# Reading the interface between a minibinder and a tail terminator

The starting design is a 79-residue minibinder that lays its second and third helices against a tail terminator protein from a marine sediment metagenome. All structures and changes in binding described here are computed, and none has been checked by experiment.

Target sequence: MSVGIKDLLAAHVATSGWVSEIGAFPDSPDEVIMISDTGGIEPNPKYQLDFPTVQVMVRGKVSGYLNTWREGKAVKDILLGISAQVVNLDRWDGITMNGDGPAFIGRDESMRPLFTLNFAIILEPQDVALSNRLPL

Starting design: GLEEIMRRLEELAEEEFRRVLRELPGASPQRRQQAFLEAMGELMERAQAEAKAQGVSEEEFNRRLDELLDRFLERFKAQ

Predicted starting complex, target first:
Amino acid sequence: MSVGIKDLLAAHVATSGWVSEIGAFPDSPDEVIMISDTGGIEPNPKYQLDFPTVQVMVRGKVSGYLNTWREGKAVKDILLGISAQVVNLDRWDGITMNGDGPAFIGRDESMRPLFTLNFAIILEPQDVALSNRLPL
Amino acid sequence: GLEEIMRRLEELAEEEFRRVLRELPGASPQRRQQAFLEAMGELMERAQAEAKAQGVSEEEFNRRLDELLDRFLERFKAQ
């Protein structure tokens, strides 16, 4: 899911200016959008329907609360506004949030501000040659 | 100048701090902090725009803003 989120954010000017990474924050640059797969709720056992979750963390510069918060808001607006579409070879029917955001969670050891957003995806797998489940 | 902008922003932040305590009695510090920060969003944007219009550097405004926000966030932990 993280690759799909990264691609969606890279396609939009409001978020493409920040470095995006999957799974870990780099030491630099300071301004980073970090994306992690966080599991999800139970998939449908009969039909090709999954409910994965993704966390997006936004890190800014020291003394960068406002700019980091703005970037987190841009992430929210871009992802929640998507229509049903094919992303990374799967059909994404929609994206919802688990709780609201961006949520400020403090600062790292270098005093850079950190925000989180938690998303849930409604996913219909399309490349299902190995799957025992039925198509929707 | 910057001092007047920050003084007015702090007054507005104080109003929001008091409102959050009044409207969210018994809430955790974390929940109160989030409500406060949500309410501060537009106020911070207006203050930044005013600072920019007066020639205040973004870096200087951002430093002052972060210091102000941190002071208020700590106050919720003391409740």

The binder's L37, M44, L65, L69 and L73 cover a patch formed by the target's helical residues Y65, L66 and W69 and its strand residue F104. Polar contacts surround them, including salt bridges from the binder's E45, D66 and D70. Each trial mutates the best design so far, called the parent, and is compared with it.

## Polar positions on helices 2 and 3

Is the L37M/E45Q variant predicted to bind better or worse than the parent? Much worse, and it has no reliable modeled position on the target. In the parent's helix 2, L37 rests on the target's Y65 and F104, while E45 lies against W69 and forms salt bridges with R70 and K73. Glutamine lacks the charge for those bridges and methionine reshapes a nonpolar contact, so either could be responsible.

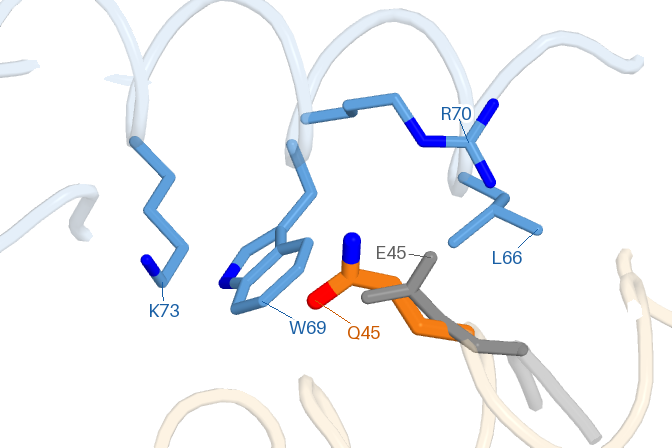
E45Q near the target's L66, W69, R70 and K73, with the old side chain gray, the new one orange and target residues blue. Dashes in these pictures mark polar contacts in a single prediction; the description keeps to bonds found in a majority of the models.

Is the E45F variant expected to hold onto the target as well as the parent? No, far less well, and no dependable complex emerges. A phenyl ring might seem a good partner for the target's W69, but it cannot replace glutamate's salt bridges to R70 and K73. Lost charge, added bulk or both may explain the result.

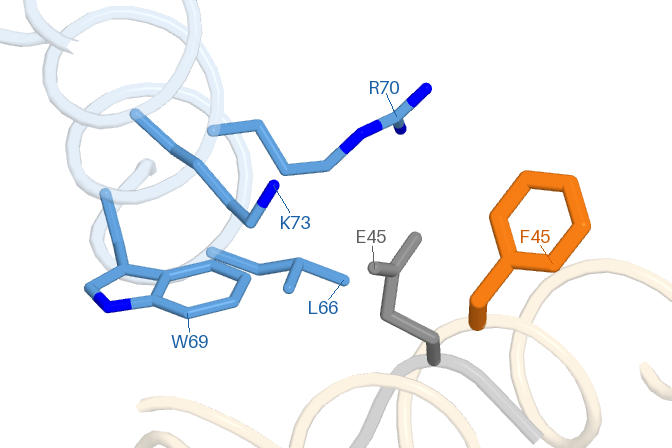
E45F beside the target's L66, W69, R70 and K73.

Is Q48N/D66H predicted to be a stronger binder than the parent, or a weaker one? A much weaker one, with an uncertain placement. The parent's Q48, on helix 2, touches the target's L66. D66, on helix 3, sits against the target's S63 and Y65, hydrogen-bonds to the backbone of G64 and Y65, and pairs with R107. Histidine is a poor mimic of that compact carboxylate, though the two mutations are not separated here.

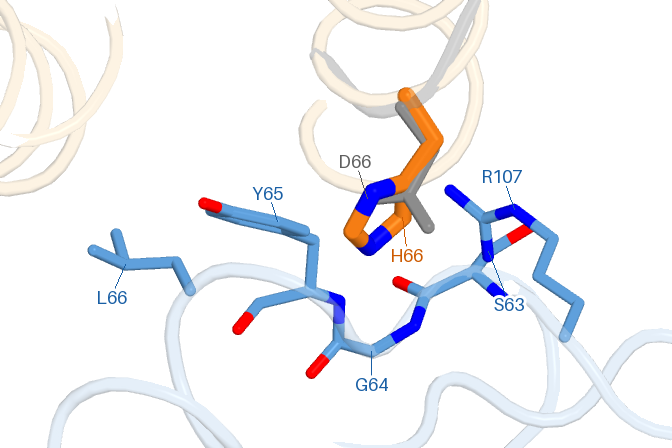
D66H overlaid on the parent's pose, with the target's S63, G64, Y65, L66 and R107.

Does the Q34A/D66S variant gain or lose predicted affinity? It loses a great deal, and the modeling cannot settle where it sits. Q34, on helix 2, normally touches the target's A103 and hydrogen-bonds to the backbone of F104, a bond an alanine side chain cannot make. Serine at 66 has no charge to offer the target's R107. Polar anchors in different places are changed at once, so their shares are unknown.

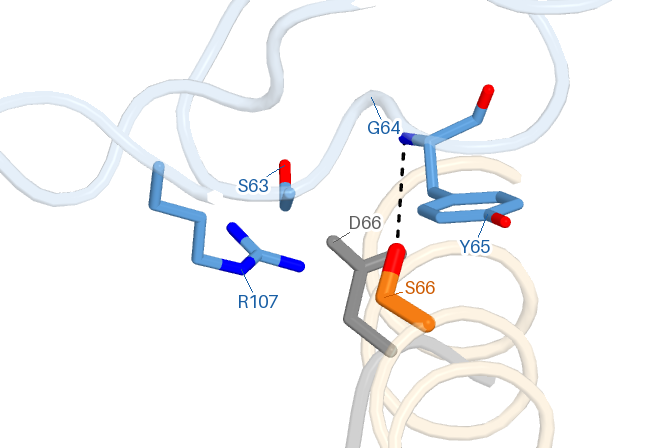
D66S with the target's S63, G64, Y65 and R107.

Would Q48R be expected to bind better or worse than the parent? Far worse, with no trustworthy bound arrangement. Where glutamine lies against the target's L66, arginine brings a longer, positively charged side chain. The target's R70 is nearby, making repulsion or crowding a plausible cause.

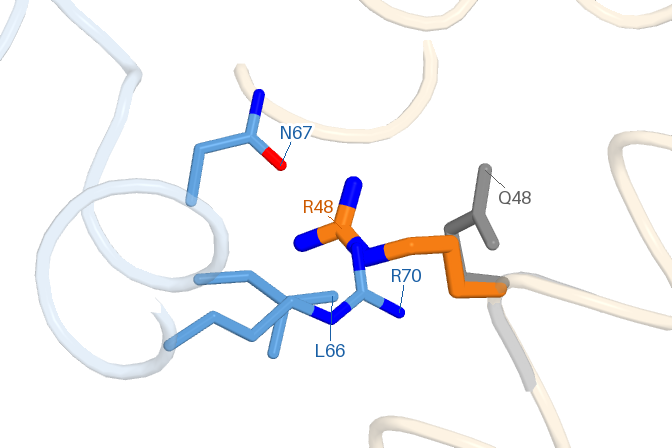
Q48R superimposed on the parent's pose, near the target's L66, N67 and R70.

Does the G41S/D66W variant keep the parent's predicted grip? No, it holds on much less well and finds no convincing position. G41, on helix 2, only grazes the target's W69, and serine adds a small polar side chain there. Tryptophan puts a large neutral ring where D66 meets the target's backbone and R107. That looks the more disruptive change, but the pair cannot prove it.

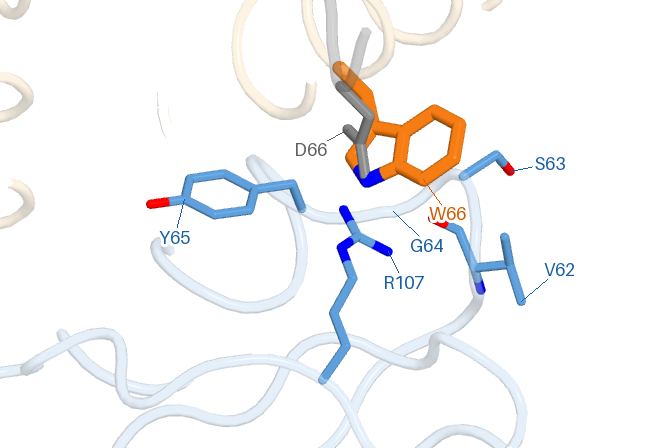
D66W among the target's V62, S63, G64, Y65 and R107.

## Helix 2 opposite the target's D100 and F104

Does the modeling make E38R a stronger binder or a weaker one? A stronger one, and it becomes the parent. E38 places a negative charge close to D100, in a loop of the target. The arginine that replaces it makes only marginal contact with D100, so the gain probably comes from relieving repulsion rather than from a firm new salt bridge.

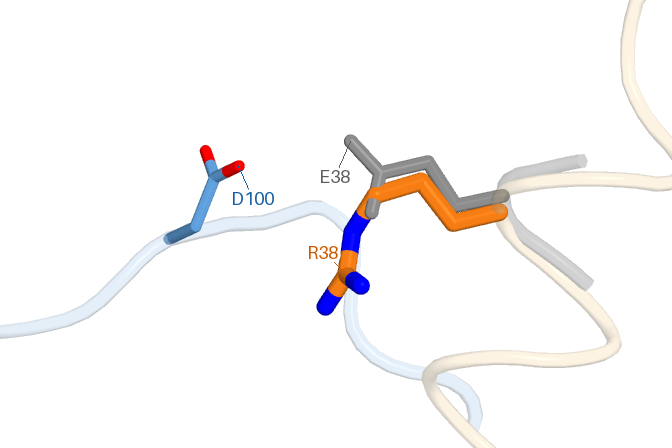
E38R and the target's D100.

Does L37M, on its own, gain or lose predicted affinity against this parent? It loses heavily. Methionine still rests on the target's Y65 and F104, but other contacts shift. The binder's M44 leaves Y65 and E45 loses its bridge to the target's K73, while D66 gains a hydrogen bond to the backbone of the target's S63 and L73 reaches Y65. Branched leucine may seat the helix better than flexible methionine does.

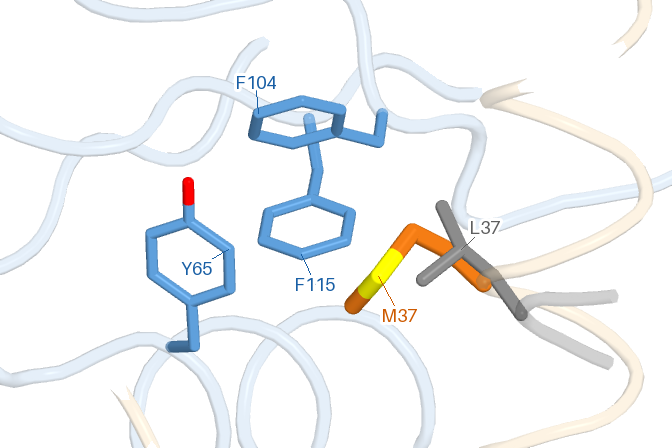
L37M with the target's Y65, F104 and F115.

## Along the target's helix

Is E58D/D66S predicted to bind better or worse than the parent? Much worse, and its position is unresolved. E58, on helix 3, hydrogen-bonds to the target's N67, which the shorter aspartate may not reach. Serine again removes the charge facing the target's R107. Every variant that replaces D66 fares badly, which suggests it matters, although each also carries another mutation.

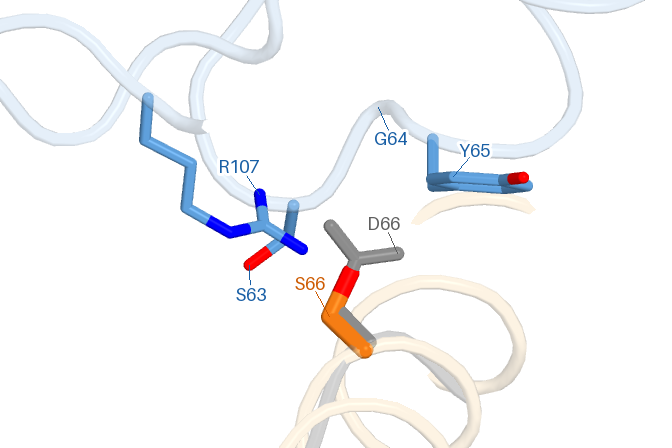
D66S laid onto the parent's pose, with the target's S63, G64, Y65 and R107.

Is the Q48K variant expected to hold on as well as the parent? No, far less well, again without a credible complex. Lysine replaces the neutral glutamine beside the target's L66 and behaves as arginine does. Together they suggest that a long, positive side chain is unsuitable so near the target's R70.

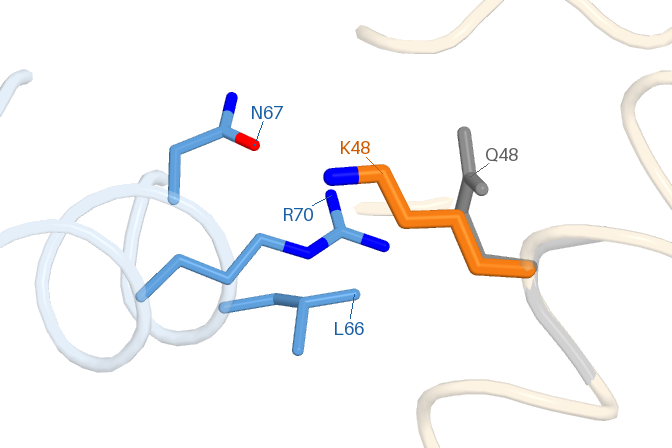
Q48K placed on the parent's pose, near the target's L66, N67 and R70.

Which better describes Q48N/L69I in the predictions, a stronger binder or a weaker one? A stronger one, and both mutations join E38R in the parent. N48 keeps the contact with the target's L66 and adds a hydrogen bond to R70, while I69, on helix 3, rests on the target's Y65 as leucine did. The binder's M44 gains contact with the target's W69, although E45 loses its bridge to K73 and E58 its bond to N67.

A short, neutral amide plausibly suits R70, but isoleucine's different branching may also help, so neither mutation earns sole credit. The result does point toward D66H as the likelier problem in the earlier Q48N/D66H pair.

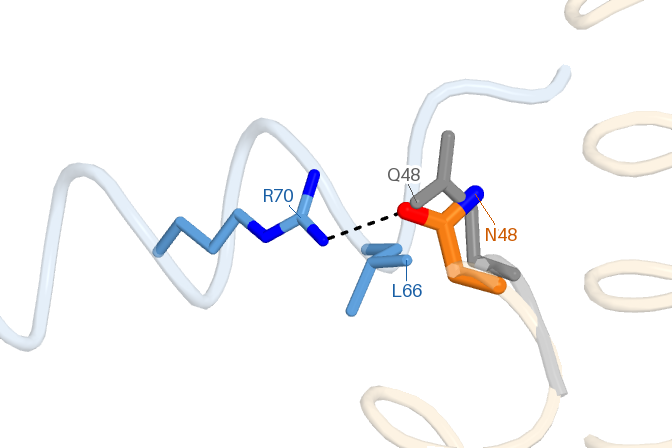
Q48N beside the target's L66 and R70.

## The rim and the nonpolar center

Does Q30M/R63N gain or lose predicted affinity? It loses affinity. Position 30, on helix 2, has no lasting contact with the target as either glutamine or methionine. On helix 3, R63 only brushes the target's S63, whereas asparagine hydrogen-bonds to it. The contacts do not explain the decline, and a new hydrogen bond is evidently no guarantee of improvement.

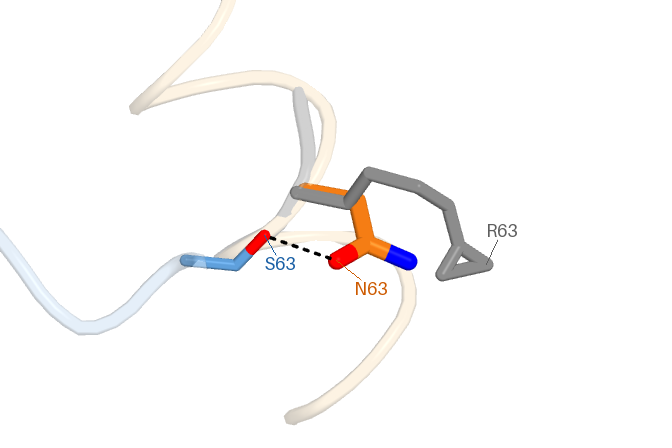
The binder's R63N next to the target's S63.

Would Q30M alone be expected to bind better or worse than the parent? Neither; it is about the same, and the parent is kept. Neither side chain engages the target consistently, so trading a polar group for a nonpolar one changes little. This implicates R63N in the preceding loss, at least in combination with Q30M.

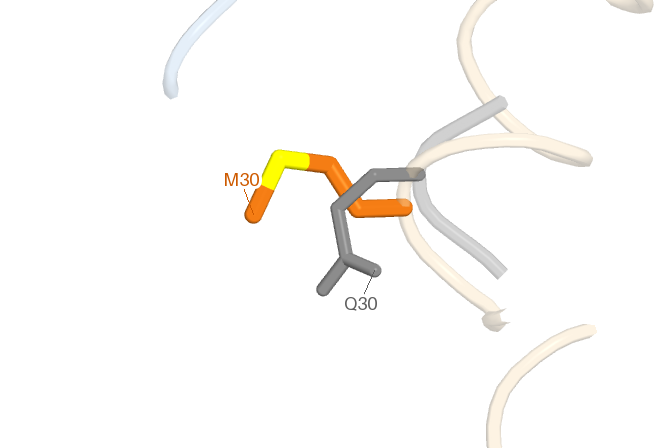
Q30M, with no target residue close enough to be drawn.

Is M44K predicted to hold onto the target as well as the parent? No, it is far weaker and cannot be placed with any certainty. M44, on helix 2, nestles among the target's Y65, L66 and W69. Lysine is similarly long and flexible, but burying its charge among those side chains is probably costly.

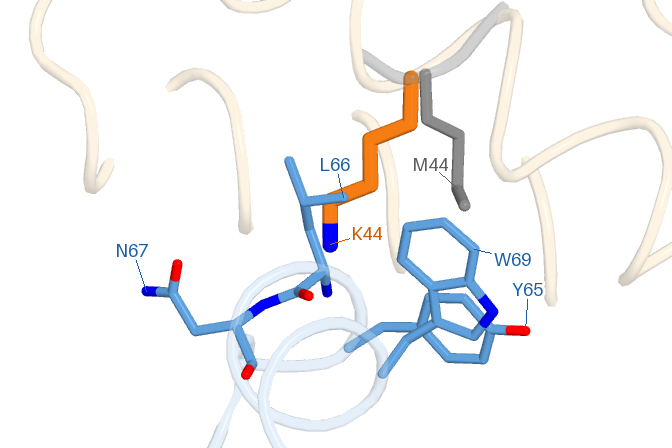
M44K overlaid on the parent's pose, with the target's Y65, L66, N67 and W69.

Is L73Q modeled as a stronger binder or a weaker one? A weaker one. Leucine at this helix 3 position lies against the target's F104, and glutamine still does. The contact survives, but a polar amide is likely a poorer partner for the phenyl ring and gives up more favorable interactions with water.

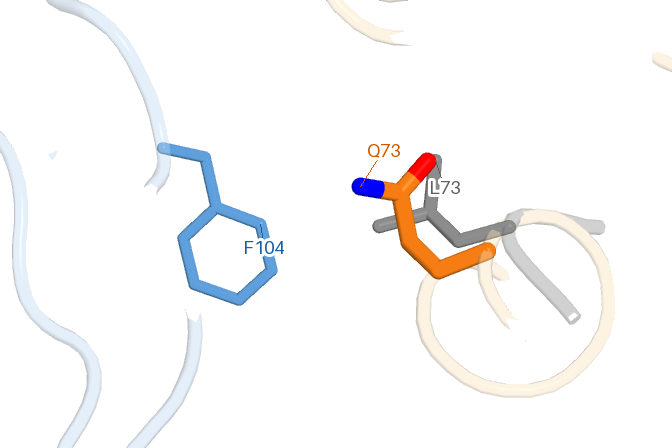
L73Q against the target's F104.

Does the Q30M/L37M variant gain or lose computed affinity? It loses affinity. M30 now reaches the target's I105, and M37 keeps the contacts with Y65 and F104. Elsewhere the binder's R38 pairs with the target's D100, E45 touches L66 and D70 hydrogen-bonds to Y65. In exchange, the binder's M44 leaves Y65, N48 loses its bond to R70 and D66 fits less closely against R107.

Because Q30M alone makes little difference and L37M alone harms an earlier parent, L37M is the likelier cause. In both modeled complexes it coincides with M44 parting from the target's Y65.

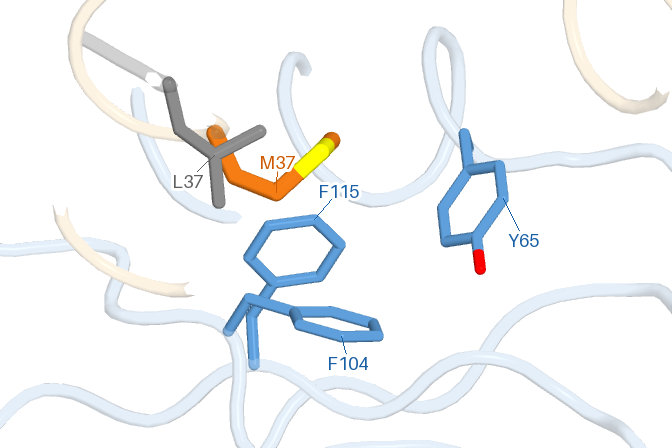
L37M near the target's Y65, F104 and F115.

Is E45L predicted to bind better or worse than the parent? Worse. Leucine preserves the contact with the target's W69 but cannot form the salt bridge to R70. The binder's M44 also loses W69, N48 loses its bond to R70 and D66 no longer nestles against R107. Glutamine, phenylalanine and leucine at 45 all appear in poorer variants, which fits a need for negative charge.

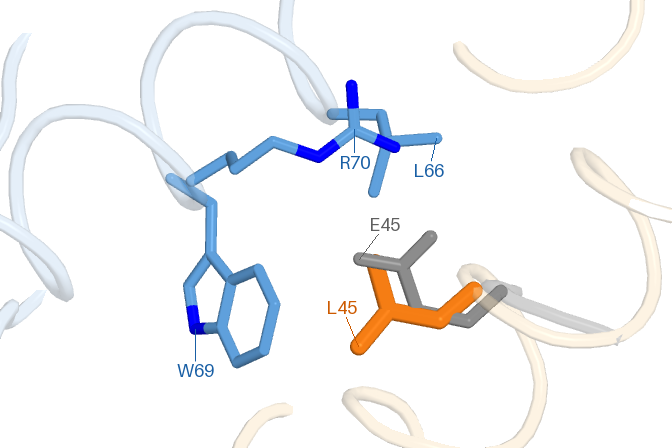
E45L with the target's L66, W69 and R70.

## What the target asks of a binder

The best design overall is E38R/Q48N/L69I. It is predicted to bind far better than the starting design, with a confidently modeled interface.

Final design: GLEEIMRRLEELAEEEFRRVLRELPGASPQRRQQAFLRAMGELMERANAEAKAQGVSEEEFNRRLDELIDRFLERFKAQ

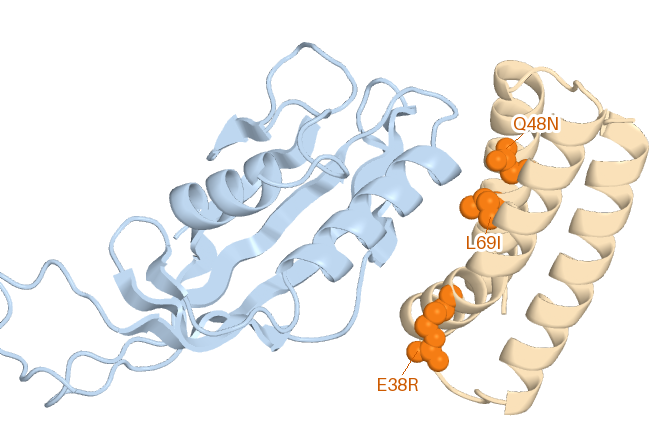
The whole final complex, with the target pale blue, the binder pale orange and the side chains that differ from the start as orange spheres.

The predictions favor a nonpolar center over the target's Y65, L66, W69 and F104, supplied by the binder's L37, M44, L65, I69 and L73. Shape appears to matter as well as hydrophobicity, since leucine is preferred to methionine at 37.

Around that center, they favor acidic side chains facing the target's arginines: E45 for R70, and D66 for R107 and the nearby backbone. A short neutral amide at 48, tested favorably together with I69, also engages R70. The binder's Q34 and D70 retain their bonds to the target's F104 backbone and R107, respectively, though neither is tested alone. Near the target's D100, arginine at 38 is preferred to glutamate.

The changes to avoid, according to these predictions, are a positive charge at 44 or 48, a polar side chain at 73, methionine at 37, and removal of the carboxylate at 45 or, probably, 66. Extra contacts at the rim, from positions 30 and 63, bring no predicted benefit in the variants tried.